Biochemist: How does a helix grip a surface where alanines and leucines lie among polar and charged side chains? That is the problem posed by this site on a Pseudomonas lysozyme.

The target is: MTYTLSKHGLSAIKASEGCKLSAYQDSAGIWTIGYGTTGKVNGQSINRGMAIDEECAERLLRTSLLTFEKDVNRLVKFIGLTQNQYDALVSLIYNIGTTNFSQSTLLKELNKGNVLQAAEQFLAWCKLTDAKTRQKITSAGLLNRRRLERELFLL

The starting minibinder is: MDELKNEIMQMEFQILLAQIALEKMRENPGDERRQASLERRLRSLQEALPEAKEEYERAVREAAQ

The two are predicted to dock like this:
């Protein structure tokens, strides 16, 4: 079954990423705009003073999501996948990346048809590296996002 | 500030989840009391969200000064 991201799925990702309509530098100094867009907007490098509207920010997000949508359609072999499940997976893969997703227990369980076990594996993706201690710690924000994505997956 | 941002994310996502659940209930009518409860929750979240967003934006403006 081949899917495209629904309006609900896009809304979930927008809620999770947040939006800034004026260009800013992220923690690494990279010029960023919209829902986390980097690089160029309409052929122009993102820089100080650039501003876009919400419609543009959403278009840029949809473009960046195309690769992840294709990756979910390619990697998931489970025939019974629903639109809500697809949307939740795209939200996850956008956040954790295709390599992590492709190697995940979540994907392995889903491809075996173990839907409930796959759903629980969303919670595994809740760690980030603490800059001070350089140890992986649970991020409350990531854990909350994973729980909400799991709820979407199970609807 | 990070706490407020996370709260807004949760509210927006919970609104979405409630909308999806209500769509499914309309397709498969059943428990009217559960549907009404979910509609009240959705309205409550929608009412709270603008206040949370304004609080966050105020905090961002103050930090920029």
């Amino acid at each position: 079954m081949t899917y495209t991201l629904s309006k609900h799925g896009l809304s979930a990702i927008k809620a999770s990423e947040g939006c800034k309509l004026s260009a800013y530098q992220d923690s690494a100094g990279i010029w960023t705009i919209g829902y986390g867009t980097t690089g160029k907007v309409n052929g122009q490098s993102i820089n100080r003073g650039m501003a876009i509207d919400e419609e543009c920010a959403e278009r840029l997000l949809r473009t960046s999501l195309l690769t992840f949508e294709k990756d979910v359609n390619r990697l998931v072999k489970f025939i019974g996948l629903t639109q809500n499940q697809y949307d939740a997976l795209v939200s996850l893969i956008y956040n954790i990346g295709t390599t992590n997703f492709s190697q995940s227990t979540l994907l392995k369980e889903l491809n075996k048809g173990n839907v409930l076990q796959a759903a629980e594996q969303f919670l595994a993706w809740c760690k980030l590296t603490d800059a001070k201690t350089r140890q992986k710690i649970t991020s409350a924000g990531l854990l909350n996002r994973r729980r909400l994505e799991r709820e979407l997956f199970l609807l | 500030m990070d706490e407020l941002k996370n709260e807004i994310m949760q509210m927006e996502f919970q609104i979405l989840l409630a909308q999806i659940a209500l769509e499914k209930m309309r397709e498969n009518p059943g428990d009217e009391r559960r549907q009404a409860s979910l509609e009240r929750r959705l309205r409550s979240l929608q009412e709270a969200l603008p206040e949370a967003k304004e609080e966050y934006e105020r905090a961002v403006r103050e930090a920029a000064q």

Structural biologist: The binder meets it with its first helix. Every structure and binding effect here is predicted; none is measured.

Biochemist: Binder E12 touches target A15, Q14 grazes target L148, and L16 lies against target H8, S11 and A12. Is binding enhanced by E12R, Q14K and L16A together?

Structural biologist: No, predicted binding is diminished. R12 keeps target A15, K14 rests on target L148 and binder Q19 reaches target H8, but A16 retains only target A12. Lost leucine packing may be responsible, though no replacement is isolated.

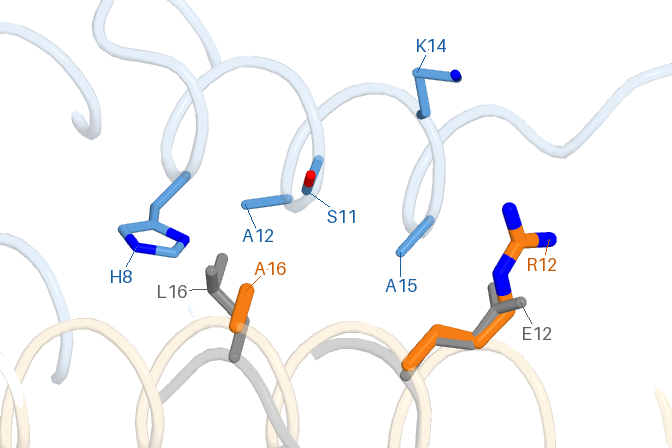
L16A and E12R, with old side chains gray, new ones orange, and target H8, S11, A12, K14 and A15 blue. Throughout, dashed lines are the polar contacts of just the one model drawn; some don't hold up in repeat predictions, and the text doesn't count them.

Biochemist: Binder E23 hydrogen-bonds to target H8. Does E23W tend to improve or spoil binding?

Structural biologist: It tends to spoil it badly in the prediction. No reliable pose emerges, so I can only suspect that the bulky ring fits poorly there.

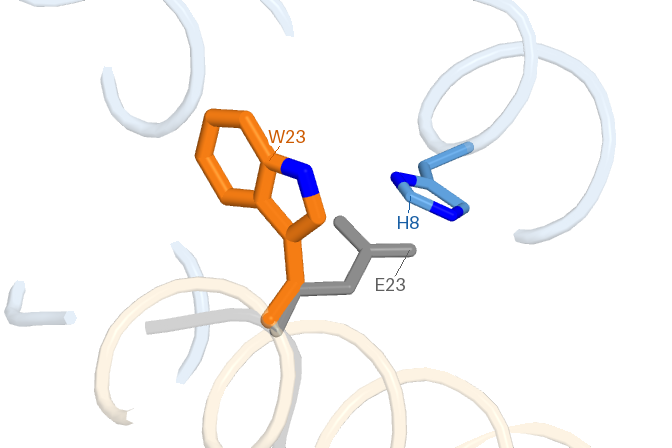
E23W beside target H8.

Biochemist: Does E23R, at that same histidine contact, retain less affinity than the working design?

Structural biologist: Yes, it is predicted to retain less. Arginine still hydrogen-bonds to target H8, suggesting that the histidine's surroundings prefer an acidic partner.

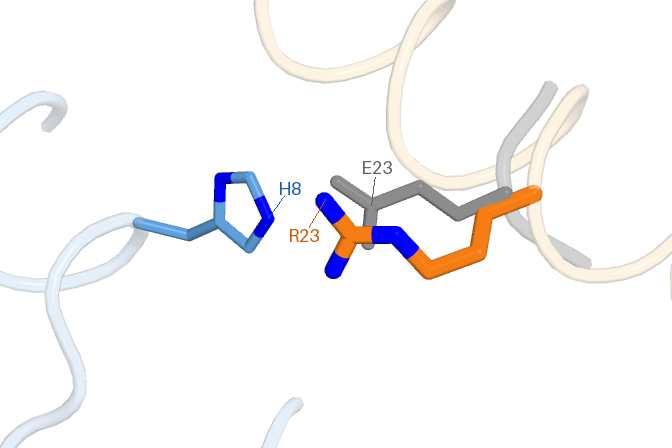
E23R beside target H8.

Biochemist: Binder K24 hydrogen-bonds to the backbone of target L155. Is binding enhanced by K24Q?

Structural biologist: Yes, computed binding is enhanced, and Q24 enters the working design. It only brushes target N84 and L155, and binder E12 loosens from target A15, so the contacts don't explain the gain.

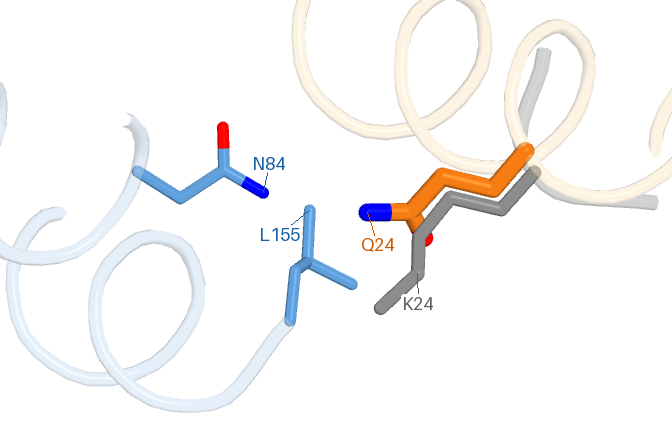
K24Q near target N84 and L155.

Biochemist: Binder I20 sits against target H8 and L155. Does I20V improve or spoil binding?

Structural biologist: Seemingly neither, as modelled, so I20 stays. Valine keeps both partners, while binder E23 settles against target H8 and Q24 bonds to the target L155 backbone. Isoleucine's extra carbon appears dispensable.

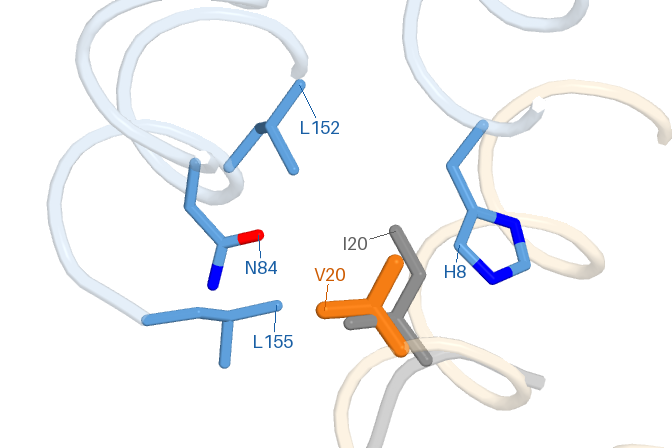
I20V among target H8, N84, L152 and L155.

Biochemist: Binder L16 covers target H8, S11 and A12. Does the L16D variant retain less affinity?

Structural biologist: Yes, less is expected. Aspartate hydrogen-bonds to target H8, but the binder shifts toward target K14, G18 and C19, losing contacts at N144, R145 and L148. A charge probably suits this patch less than a hydrocarbon, since it is costly to strip of water.

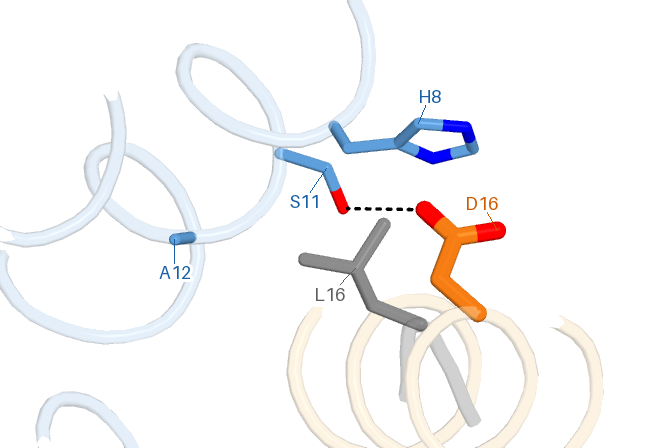
L16D beside target H8, S11 and A12.

Biochemist: Binder F13 nestles among target A12, L148, E149 and L152. Does F13I enhance binding?

Structural biologist: No, predicted binding is greatly diminished. Isoleucine reaches only target A15 and L148, and binder M9 and Q10 lose contacts too. It seems too short to fill the ring's space.

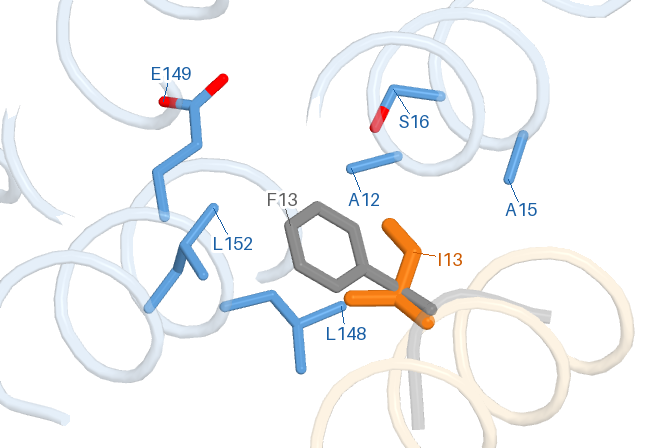
F13I among target A12, A15, L148, E149 and L152.

Biochemist: Binder Q10 touches target N144 and L148, E23 bonds to target H8, and Q24 skims target N84 and L155. Do Q10M, E23R and Q24K together help or spoil binding?

Structural biologist: They spoil modelled binding severely. M10 keeps only target N144, R23 hardly reaches target H8, and K24 regains its backbone bond, while binder M9 and F13 lose packing. R23 and K24 each fare worse separately, so methionine's share is unclear.

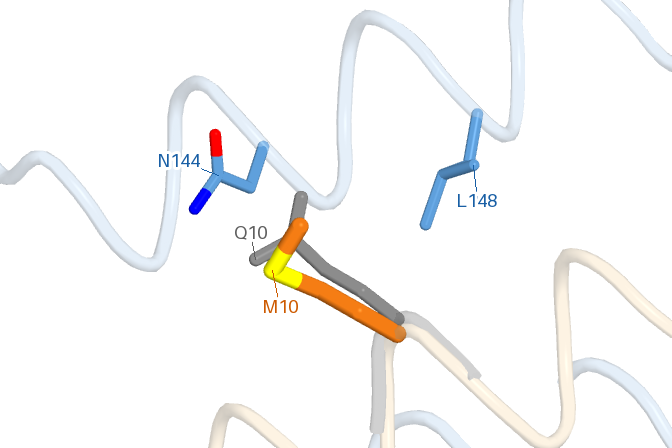
Q10M beside target N144 and L148.

Biochemist: Binder M9 contacts target S16, N144, R145 and L148, F13 lies between target A12 and the L148 helix, and I20 meets target H8 and L155. Does a variant with M9E, F13V and I20L retain less affinity?

Structural biologist: Yes, far less by prediction, with no dependable pose. Losing the ring is a plausible cause, given F13I, but the other replacements may contribute.

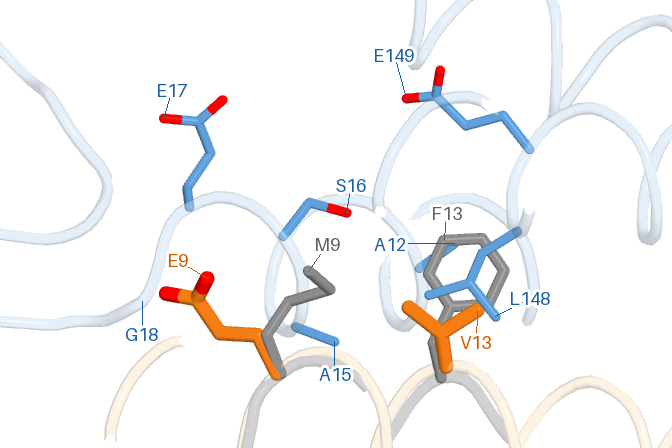
F13V and M9E laid onto the earlier design's pose, near target A12, A15, S16, L148 and E149.

Biochemist: Besides those M9 contacts, binder E12 grazes target A15 and E23 bonds to target H8. Is binding enhanced by M9S, E12Q and E23S?

Structural biologist: No, it is computed to be diminished. S9 hydrogen-bonds to the backbone of target A15 and Q12 leans on that alanine, but S23 has no lasting partner. The new contacts probably cannot repay the lost methionine packing and histidine bond.

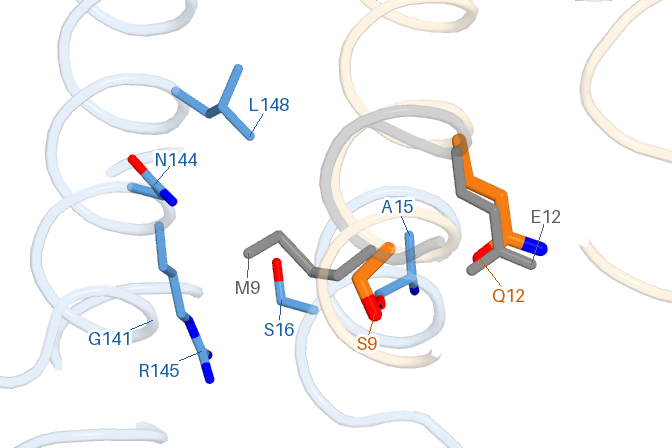
M9S and E12Q near target A15, S16, N144, R145 and L148.

Biochemist: Back to binder F13, amid target A12, L148, E149 and L152. Does F13W tend to improve or spoil binding?

Structural biologist: It tends to improve predicted binding, and joins the working design. Tryptophan keeps those partners and hydrogen-bonds to target S16 and the A12 backbone. Binder E12 regains target A15, though M9 and Q10 ease off target L148. The larger ring likely fills the space while its NH supplies a donor that phenylalanine lacks.

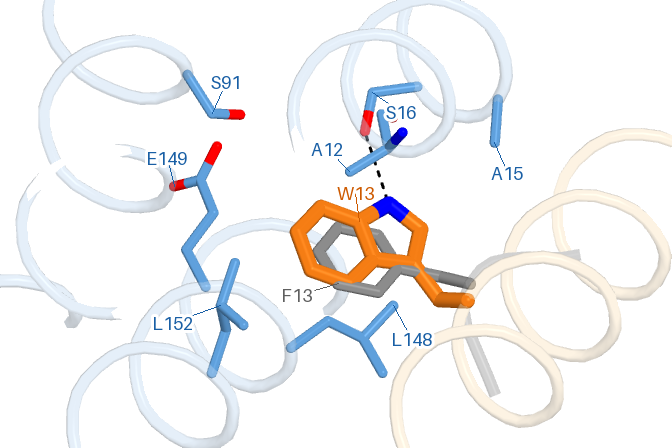
F13W among target A12, S16, L148, E149 and L152.

Biochemist: Binder E7 has no stable target contact, Q10 now grazes target N144 and L148, and L16 touches target S11 and A12. Do E7K, Q10E and L16I leave less affinity?

Structural biologist: No, the variant is predicted to hold more, and all three carry forward. E10 hydrogen-bonds to target N144, which binder N6 now touches too, and I16 adds target H8. K7 remains unengaged. Any of these contacts could help, but the credit cannot be divided.

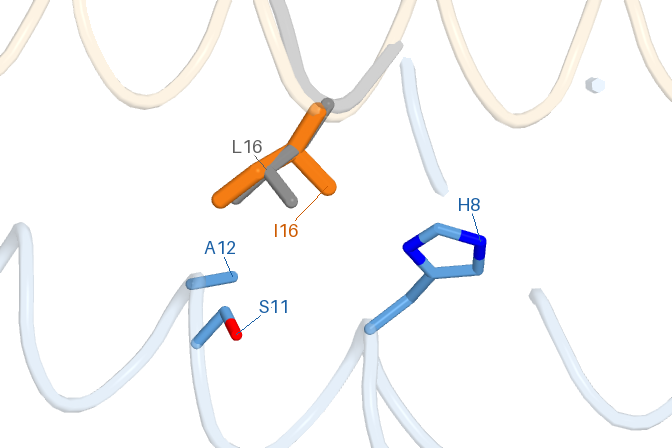
L16I beside target H8, S11 and A12.

Biochemist: Binder I20 still meets target H8 and L155. Does I20V enhance binding in this working design?

Structural biologist: No, modelled binding is essentially unaltered, and I20 stays. Valine again keeps both contacts, which apparently suffices, although binder W13 loses its bond to the target A12 backbone.

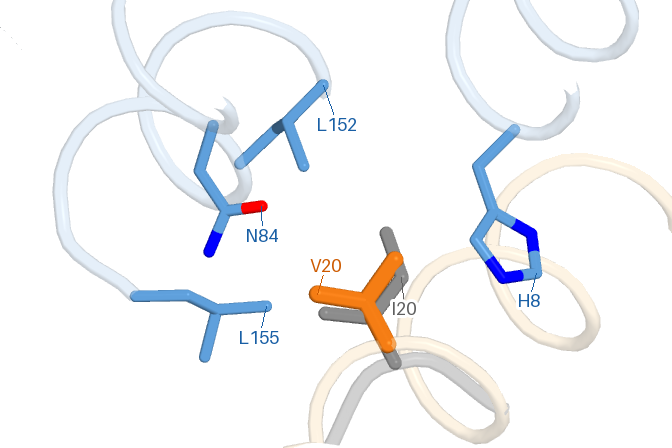
I20V near target H8, N84, L152 and L155.

Biochemist: Binder N6 bonds to target N144, L17 rests on target E151 and L152, and Q24 skims target N84 and L155. Do N6W, L17R and Q24R improve or spoil binding?

Structural biologist: They are expected to spoil it badly. W6 touches target G141, R17 only grazes target E151 and L155, and R24 bonds to the target L155 backbone. Binder E10 and W13 each lose a hydrogen bond. Giving up both the leucine packing and the bonds to target N144 may explain it.

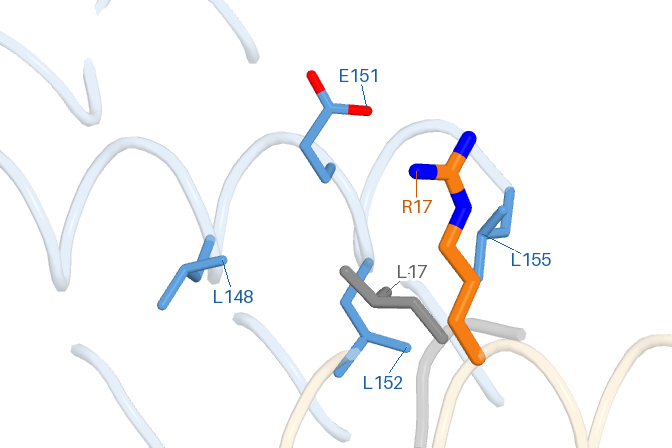
L17R near target L148, E151, L152 and L155.

Biochemist: Binder M9 lies against target S16, N144 and R145, and E10 bonds to target N144. With Q24 still marginal, do M9R, E10S and Q24W leave less affinity?

Structural biologist: Yes, far less, as computed. R9 touches target S16 and bonds to its backbone, S10 scarcely reaches target N144 and L148, and W24 finds no steady partner. Binder N6 also releases target N144, so the loss may center on that asparagine.

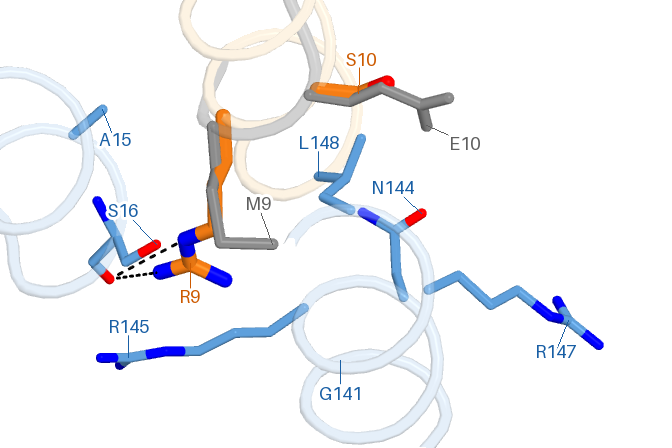
M9R and E10S near target S16, N144, R145 and L148.

Biochemist: Binder E10 bonds to target N144, W13 bonds to target A12 and S16, and Q24 brushes target N84 and L155. Is binding enhanced by E10M, W13N and Q24L?

Structural biologist: No, predicted binding is sharply diminished. M10 grazes target N144, L24 grazes target N84, and N13 bonds to target N144 and touches L148. The pose moves, giving binder E23 a salt bridge to target K7. These contacts probably cannot replace the ring, though its loss is not isolated here.

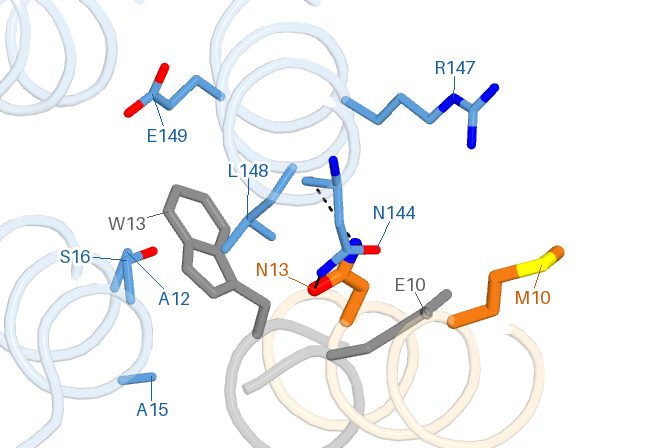
W13N and E10M near target A12, S16, N144, L148 and E149.

Biochemist: Which design comes out best overall?

Structural biologist: The one with E7K, Q10E, F13W, L16I and K24Q. It is predicted to bind far better than the start, with a confidently modelled interface.

Its sequence is: MDELKNKIMEMEWQIILAQIALEQMRENPGDERRQASLERRLRSLQEALPEAKEEYERAVREAAQ

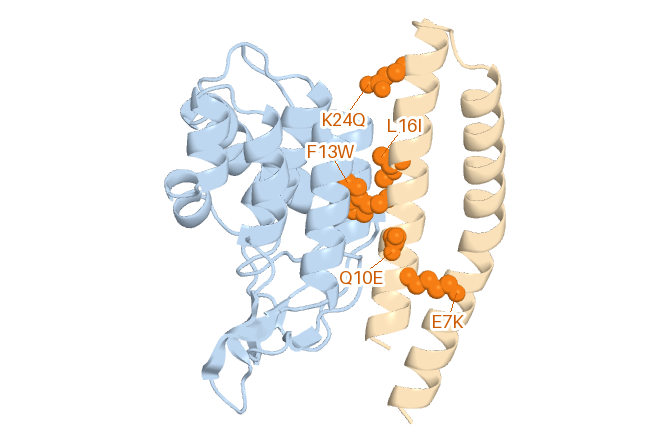
The final complex, with the target pale blue, the binder pale orange and side chains that differ from the start as orange spheres.

Biochemist: What does this target want from a binder?

Structural biologist: The predictions favor a helix anchored by a large aromatic at binder position 13, preferably tryptophan, which combines packing with hydrogen bonding. Around it they favor nonpolar side chains: methionine at 9, isoleucine or leucine at 16, leucine at 17, and isoleucine or valine at 20. Polar groups secure the ends, with binder N6 and E10 at target N144 and binder E23 at target H8. Glutamine is preferred to lysine at 24. The evidence for positions 6, 9, 10 and 17 comes only from combined replacements.

They disfavor shrinking the anchor, aspartate at 16, and arginine or tryptophan at 23. Trading a well-packed side chain for a new hydrogen bond also tends to lower predicted affinity.